Engineer: The target is a carrier domain-containing protein from an unclassified Mesorhizobium: MDTLDLLRSALLEECGVEPNTVASSTHLLNDLDIDSLDLLRASYRIERTCGVKLPVQQWIALEYGDAAVEKSPFLVEEVCRYIEGVMNEPPGEKKFGVLGKD

The starting design is a 92-residue minibinder: SEREERRAKQRKLAQKLVRLAREGKLPESERRDIAGVLKYQPDLEEFARMLVREAKRTGNPVLASLFRDLVRSANPQLSPEAKRRLLAALDQ

A model of the two together, with the target as the first chain:
């Protein structure tokens, strides 16, 4: 299951969002009829499904903060990139040979 | 108007919280996170008054607990005086 489909499924199941309205350029809070609680609940489903915890509270603080951010953390493409980045992160980094287990 | 639309969205959110509490879908492990996102609601004191009203109407201890978490975590969104008023409303 690709990451966009994972996100679409979580949004359908927790928020009732039609998957076809969710594209890479979609802004989760501005372009969909959902609130931050809906997003938080969808994030828990994503965490149960793929083990990636989404920092929704931090993203909300950035979105409503004064900080100059290059891209909104609520763009679907940014959410997908975050999930994929965590999934590709090595489980440990200080042990010699652990990653090369063969 | 913008105010009326905002208030309607807040009522919808409060009713969603009532439904989730009734259905057992607000476990204790999630309440602090939920409070952490809810504190960014516009006109937070007005939203919190809706929530305390629903907690009292339903008698649901989960809603009361979420309300307390919200009020305590809302720095600086709620003044100390607003927090006292809101917490007192729950205990009447």
């Amino acid at each position: 299951m690709d990451t966009l489909d994972l996100l679409r499924s979580a949004l359908l199941e927790e928020c009732g969002v039609e998957p076809n309205t969710v594209a890479s350029s979609t802004h989760l809070l501005n372009d969909l009829d959902i609130d931050s609680l809906d997003l938080l609940r969808a994030s828990y489903r994503i965490e149960r499904t793929c083990g990636v915890k989404l920092p929704v509270q931090q993203w909300i603080a950035l979105e409503y903060g004064d900080a100059a951010v290059e891209k909104s953390p609520f763009l679907v493409e940014e959410v997908c990139r975050y999930i994929e980045g965590v999934m590709n992160e090595p489980p440990g980094e200080k042990k010699f040979g652990v990653l090369g287990k063969d | 108007s913008e105010r009326e639309e905002r208030r309607a969205k807040q009522r919808k959110l409060a009713q969603k919280l009532v439904r989730l509490a009734r259905e057992g879908k607000l476990p204790e492990s999630e309440r602090r996170d939920i409070a952490g996102v809810l504190k960014y609601q516009p006109d937070l004191e007005e939203f919190a008054r809706m929530l305390v009203r629903e907690a009292k109407r339903t008698g649901n201890p989960v809603l009361a607990s979420l309300f307390r978490d919200l009020v305590r975590s809302a720095n600086p969104q709620l003044s100390p005086e607003a927090k006292r008023r809101l917490l007192a409303a729950l205990d009447q």

Where do they meet?

Analyst: On a mostly helical patch. The binder's first helix meets target Asp33, Asp35, Leu37, Asp38 and Arg41. Its second helix and the following loop cover target Leu37, Leu40, Tyr44, Ile60 and Tyr64. All structures and binding effects here are computed, not measured.

Engineer: The first step is P80E, in the binder's fifth helix, where proline has no lasting target contact. What happens?

Analyst: The ranking is essentially unchanged, so the start remains the baseline, the best design so far. Glutamate finds no steady partner either.

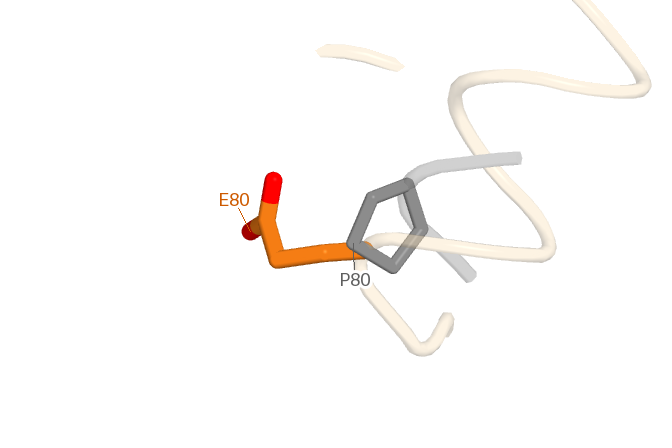
P80E has no target residue near enough to draw; close-ups show old side chains in gray, new ones in orange and target residues in blue. Here and below, any dashes link polar atoms that lie close in one sampled model; some don't hold up in repeat predictions, and the text doesn't count them.

Engineer: What about K16L/L20M/Y40A? Binder Lys16 forms salt bridges with target Asp35 and Asp38, binder Leu20 lies against target Arg41, and binder Tyr40 covers target Ile60, Ala61 and Tyr64.

Analyst: Predicted binding is far weaker, with no reliable placement. Losing both charge pairing and an aromatic surface may explain it.

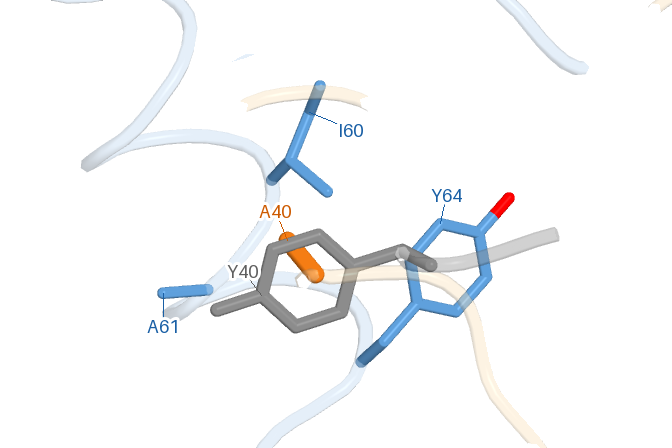
Y40A with target Ile60, Ala61 and Tyr64.

Engineer: And Q41R, where the binder's loop glutamine grazes target Ser36?

Analyst: It ranks about level and is not kept. Arginine makes no lasting contact, so its charge probably goes unused.

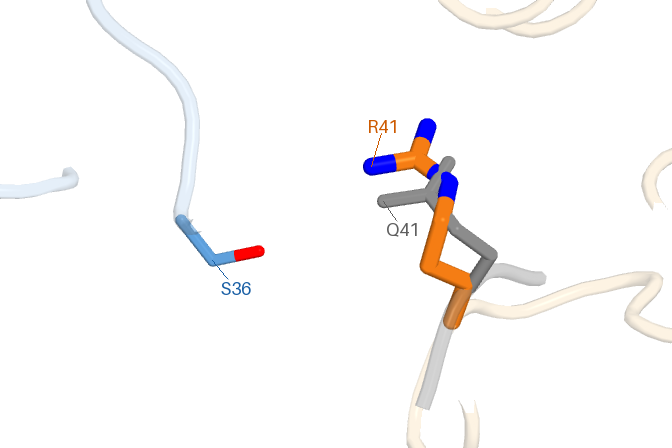
Q41R with target Ser36.

Engineer: Binder Asp33, in the second helix, hydrogen-bonds to target Tyr44. What does D33Y do?

Analyst: The modelled interaction gets much weaker. Tyrosine only skims target Leu40, Tyr44, Lys53 and Gln57, apparently a poor exchange for the hydrogen bond.

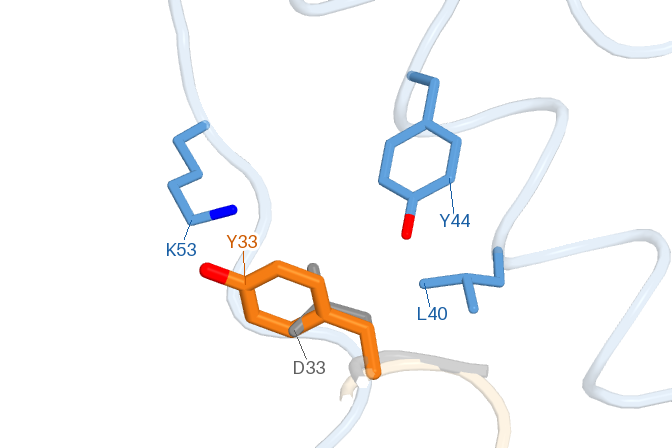
D33Y with target Leu40, Tyr44 and Lys53.

Engineer: Next is L13V/E30D/Y40R. Binder Leu13 touches target Leu37, binder Glu30 meets target Tyr44, and binder Tyr40 spans target Ile60, Ala61 and Tyr64.

Analyst: That ranks lower. Valine meets target Asp35, aspartate keeps target Tyr44, and arginine retains only target Ile60. Reduced loop packing is plausibly the cost, though no replacement is isolated.

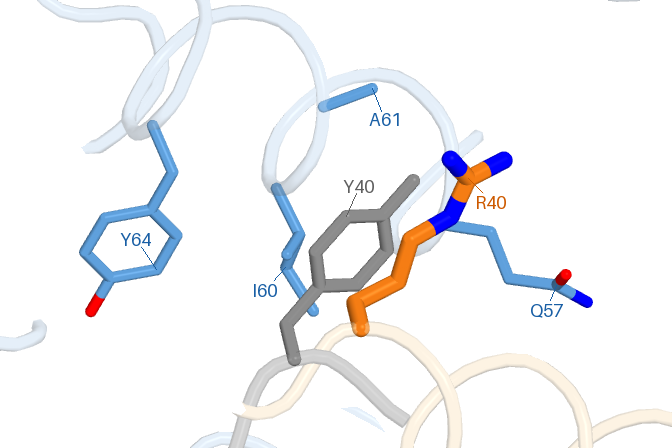
Y40R with target Gln57, Ile60, Ala61 and Tyr64.

Engineer: How does V37A fare? This second-helix valine nestles among target Ser36, Leu40, Gln57 and Ile60.

Analyst: It is predicted to impair binding. Alanine hardly reaches those neighbours, probably leaving the space underfilled.

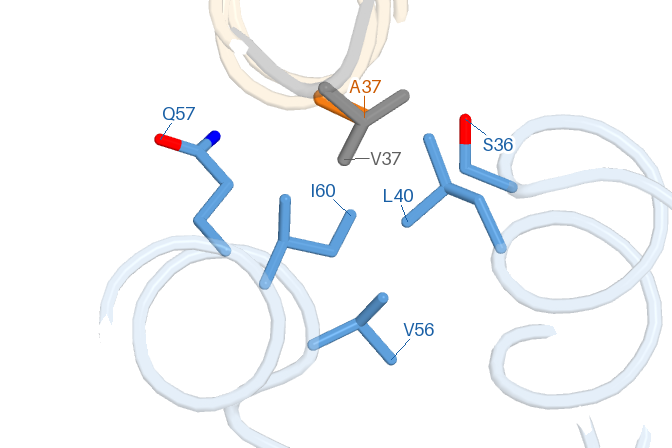
V37A with target Ser36, Leu40, Val56, Gln57 and Ile60.

Engineer: L20N/D33F/Y40M changes the binder's contacts with target Arg41, Tyr44 and the Ile60 patch, respectively. What follows?

Analyst: Much weaker predicted binding, and no dependable pose. Disturbing packing and a hydrogen bond together may be responsible.

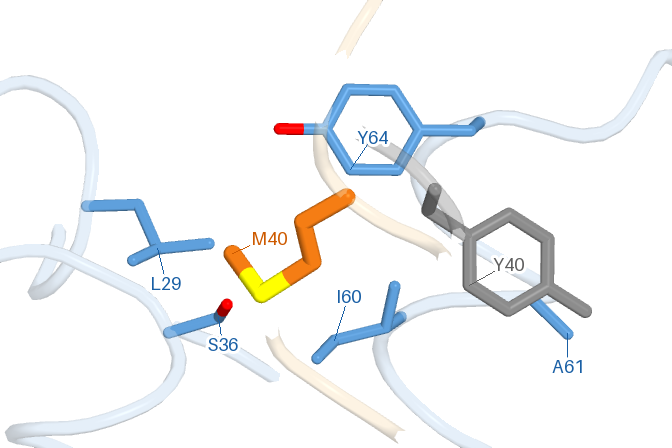
Y40M, laid onto the earlier design's pose, with target Leu29, Ser36, Ile60, Ala61 and Tyr64.

Engineer: What about L13I, where the first-helix leucine rests on target Leu37?

Analyst: The modelled interaction gets stronger, and this becomes the baseline. Isoleucine lies against target Asp35, while binder Glu30 gains a salt bridge with target Arg41. Branching nearer the backbone may adjust the fit. Valine branches similarly, but its companion replacements obscure its effect.

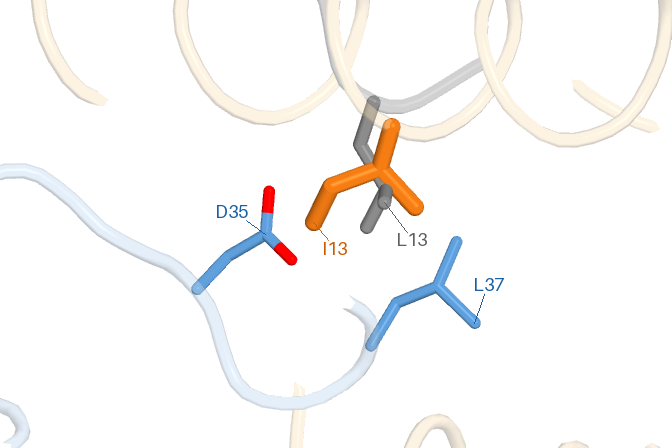
L13I with target Asp35 and Leu37.

Engineer: And L38D? That second-helix leucine only brushes target Ser36.

Analyst: It ranks far lower, without a trustworthy placement. So slight a contact does not explain this; perhaps leucine supports the binder's fold, where a charge would be costly.

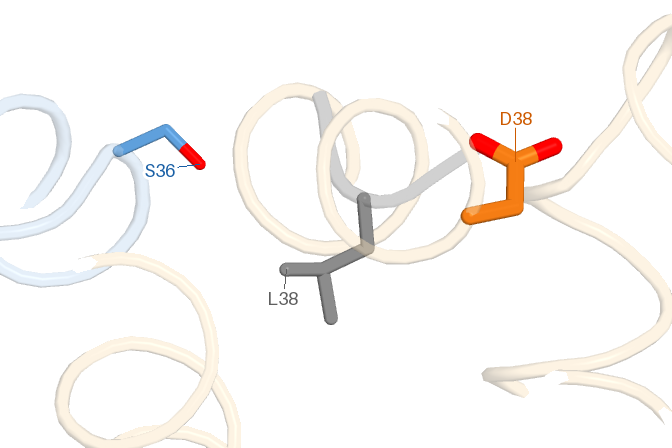
L38D, laid onto the earlier design's pose, with target Ser36.

Engineer: K12Y/I13R/L17M alters the first helix. Binder Lys12 now grazes target Asp33, while binder Ile13 and Leu17 rest on target Asp35 and Leu37, respectively.

Analyst: Predicted binding is much weaker, and the pose is uncertain. The new side chains may crowd this face despite arginine's favourable charge near acids.

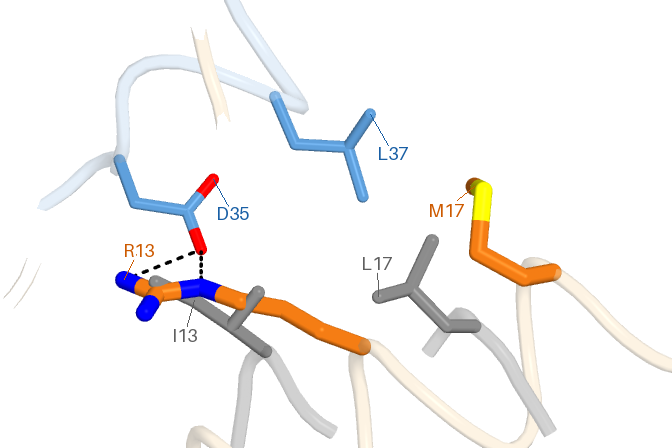
I13R/L17M with target Asp35 and Leu37.

Engineer: How about L17I/L20F/D33T? The leucines touch target Leu37 and Arg41. Binder Asp33 now meets target Leu40 and hydrogen-bonds to target Tyr44 and Gln57.

Analyst: This step ranks far lower. All three positions keep their packing partners, but the hydrogen bonds disappear and binder Ile34 loses target Leu40. Those losses probably contribute.

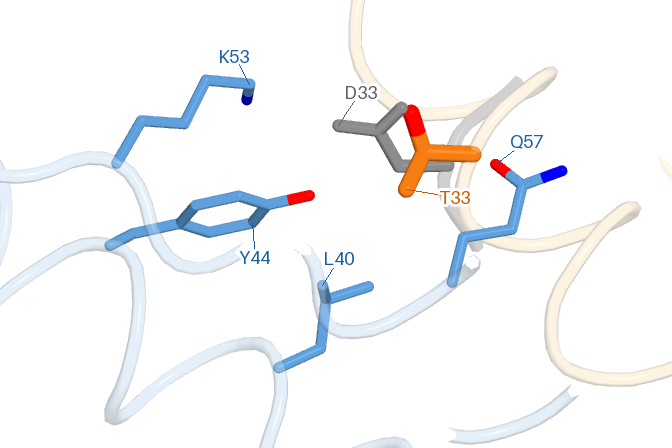
D33T with target Leu40, Tyr44, Lys53 and Gln57.

Engineer: K16A/L20F/D33S involves the lysine bridging target Asp35 and Asp38, the leucine on target Arg41, and the aspartate bonded to target Tyr44 and Gln57.

Analyst: It is predicted to impair binding severely, leaving no reliable pose. Alanine cannot form salt bridges and serine may reach too little, but the effects cannot be separated.

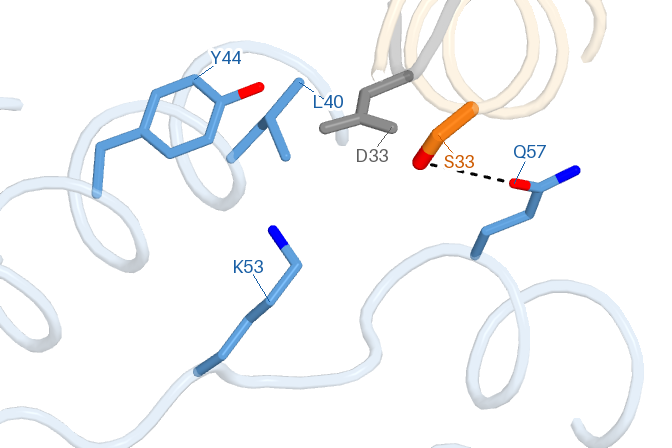
D33S with target Leu40, Tyr44, Lys53 and Gln57.

Engineer: Next is E30Q/R31Y/E46G. Binder Glu30 pairs with target Arg41 and touches target Tyr44. Binder Arg31 and Glu46, in the second and third helices, lack steady target contacts.

Analyst: This is predicted to improve binding, and all three join L13I in the baseline. Glutamine keeps target Tyr44 without the salt bridge, while the other two still lack steady partners. The contacts do not explain the gain.

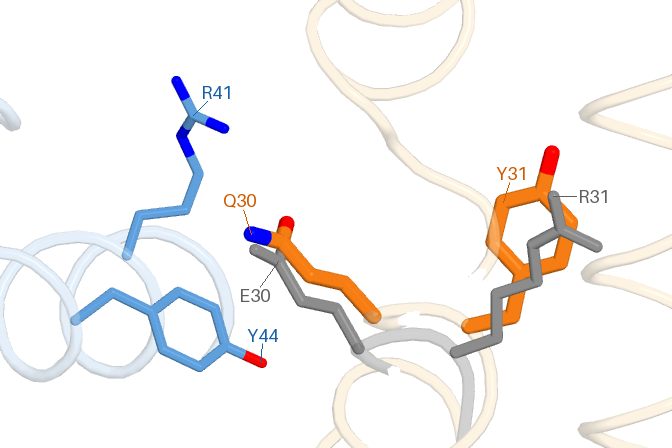
E30Q/R31Y with target Arg41 and Tyr44.

Engineer: And K12R/K16E/Q41L? Binder Lys12 pairs with target Asp33, and binder Lys16 with target Asp35 and Asp38. Binder Gln41 now has a backbone hydrogen bond with target Tyr64.

Analyst: The modelled interaction gets far weaker, with no convincing placement. Glutamate facing two aspartates suggests repulsion, although the other replacements may contribute.

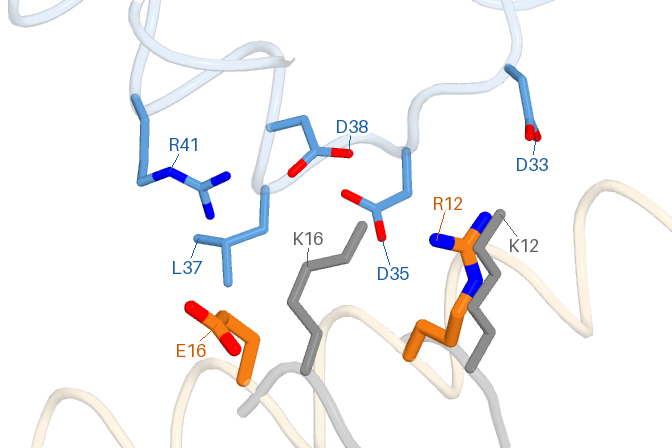
K12R/K16E with target Asp33, Asp35, Leu37, Asp38 and Arg41.

Engineer: What does D33F do alone? The binder's aspartate touches target Leu40 and hydrogen-bonds to target Tyr44.

Analyst: The design ranks much lower. Phenylalanine merely brushes target Leu40, Lys53 and Gln57, and binder Lys16 loses its packing against target Leu37. As with tyrosine, a ring seems unable to substitute for the compact hydrogen-bond acceptor.

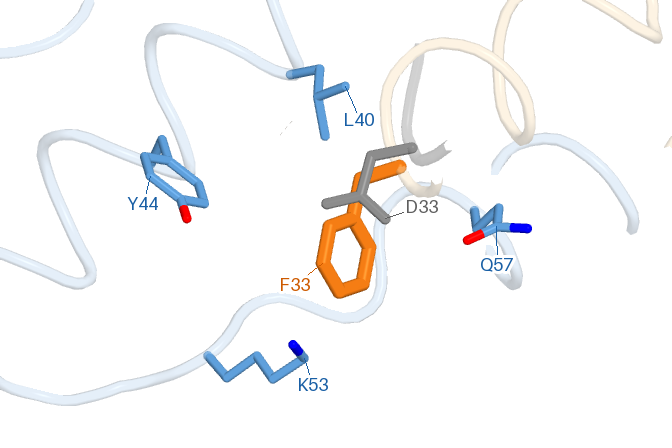
D33F with target Leu40, Tyr44, Lys53 and Gln57.

Engineer: Q30F/G36L/L38F lies along the second helix. Glutamine rests on target Tyr44, glycine grazes target Gln57, and leucine skims target Ser36 and Leu37.

Analyst: Binding is predicted to be far weaker, and the pose is unresolved. Added bulk may keep the helix from seating.

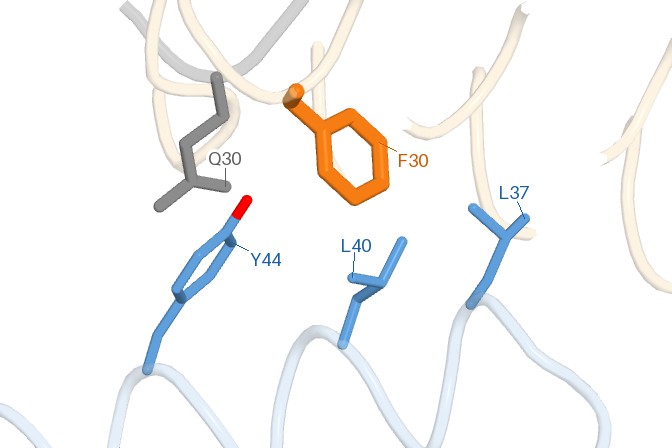
Q30F with target Leu37, Leu40 and Tyr44.

Engineer: How about L20V, at the binder leucine against target Arg41?

Analyst: It ranks far lower and yields no dependable placement. Valine is shorter and less suited to helices, so it may miss the arginine's hydrocarbon stem or unsettle the first helix.

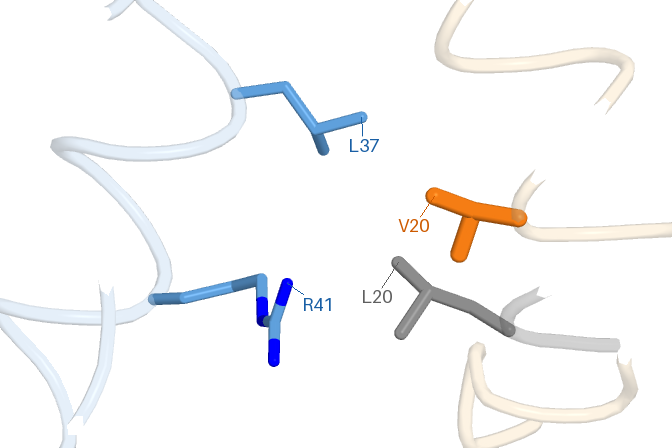
L20V with target Leu37 and Arg41.

Engineer: And I13N/V37F/Y40F? Isoleucine meets target Asp35, valine sits among target Ser36, Leu40, Gln57 and Ile60, and tyrosine covers target Ile60, Ala61 and Tyr64.

Analyst: Predicted binding is much weaker. Asparagine hydrogen-bonds to target Ser36, binder Phe37 reaches target Leu39 and Val56, and binder Phe40 keeps tyrosine's partners. The pose shifts, adding first-helix contacts with target Leu29 and Tyr64, but binder Lys12 loses its salt bridge and binder Lys16 its packing. The new contacts apparently cannot compensate.

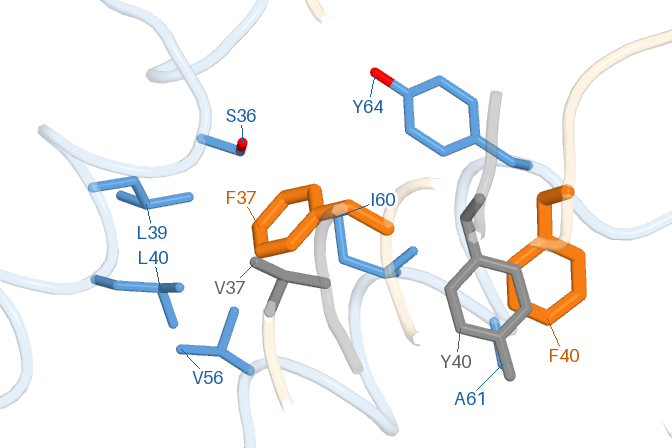
V37F/Y40F with target Ser36, Leu39, Leu40, Val56, Ile60, Ala61 and Tyr64.

Engineer: Which design is best overall?

Analyst: The one carrying L13I/E30Q/R31Y/E46G, which ranks far higher than the start and has a confidently predicted interface: SEREERRAKQRKIAQKLVRLAREGKLPESQYRDIAGVLKYQPDLEGFARMLVREAKRTGNPVLASLFRDLVRSANPQLSPEAKRRLLAALDQ

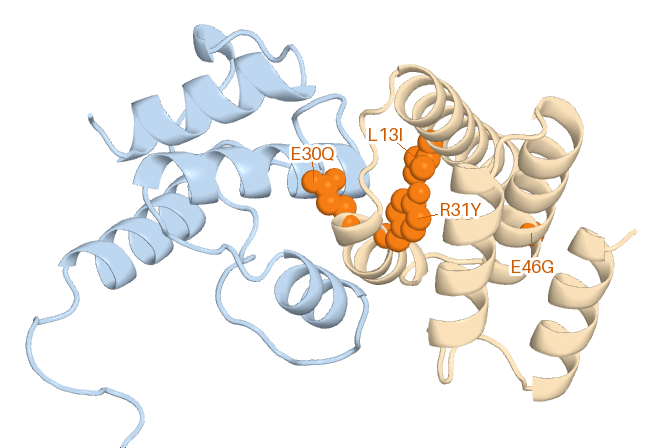
The final complex, with the target pale blue, the binder pale orange and side chains that differ from the start as orange spheres.

Engineer: What does this target want from a binder?

Analyst: On the first helix, the predictions favor positive charges, binder Lys12 and Lys16, facing target Asp33, Asp35 and Asp38. Beside them, binder Ile13, Leu17 and Leu20 supply aliphatic packing against target Asp35, Leu37 and Arg41.

Further along, they favor binder Gln30 against target Tyr44, supported only alongside R31Y/E46G, and binder Asp33 hydrogen-bonding to that same tyrosine. Hydrophobic binder Ile34 and Val37 cover target Leu37, Leu40 and Ile60, while the ring of binder Tyr40 spans target Ile60, Ala61 and Tyr64.

Single replacements argue against aromatic rings at binder position 33, smaller side chains at 20 and 37, and an acid at 38. Combined steps suggest, less firmly, avoiding loss of the positive charge at binder position 16 or extra bulk on the second helix's contact face.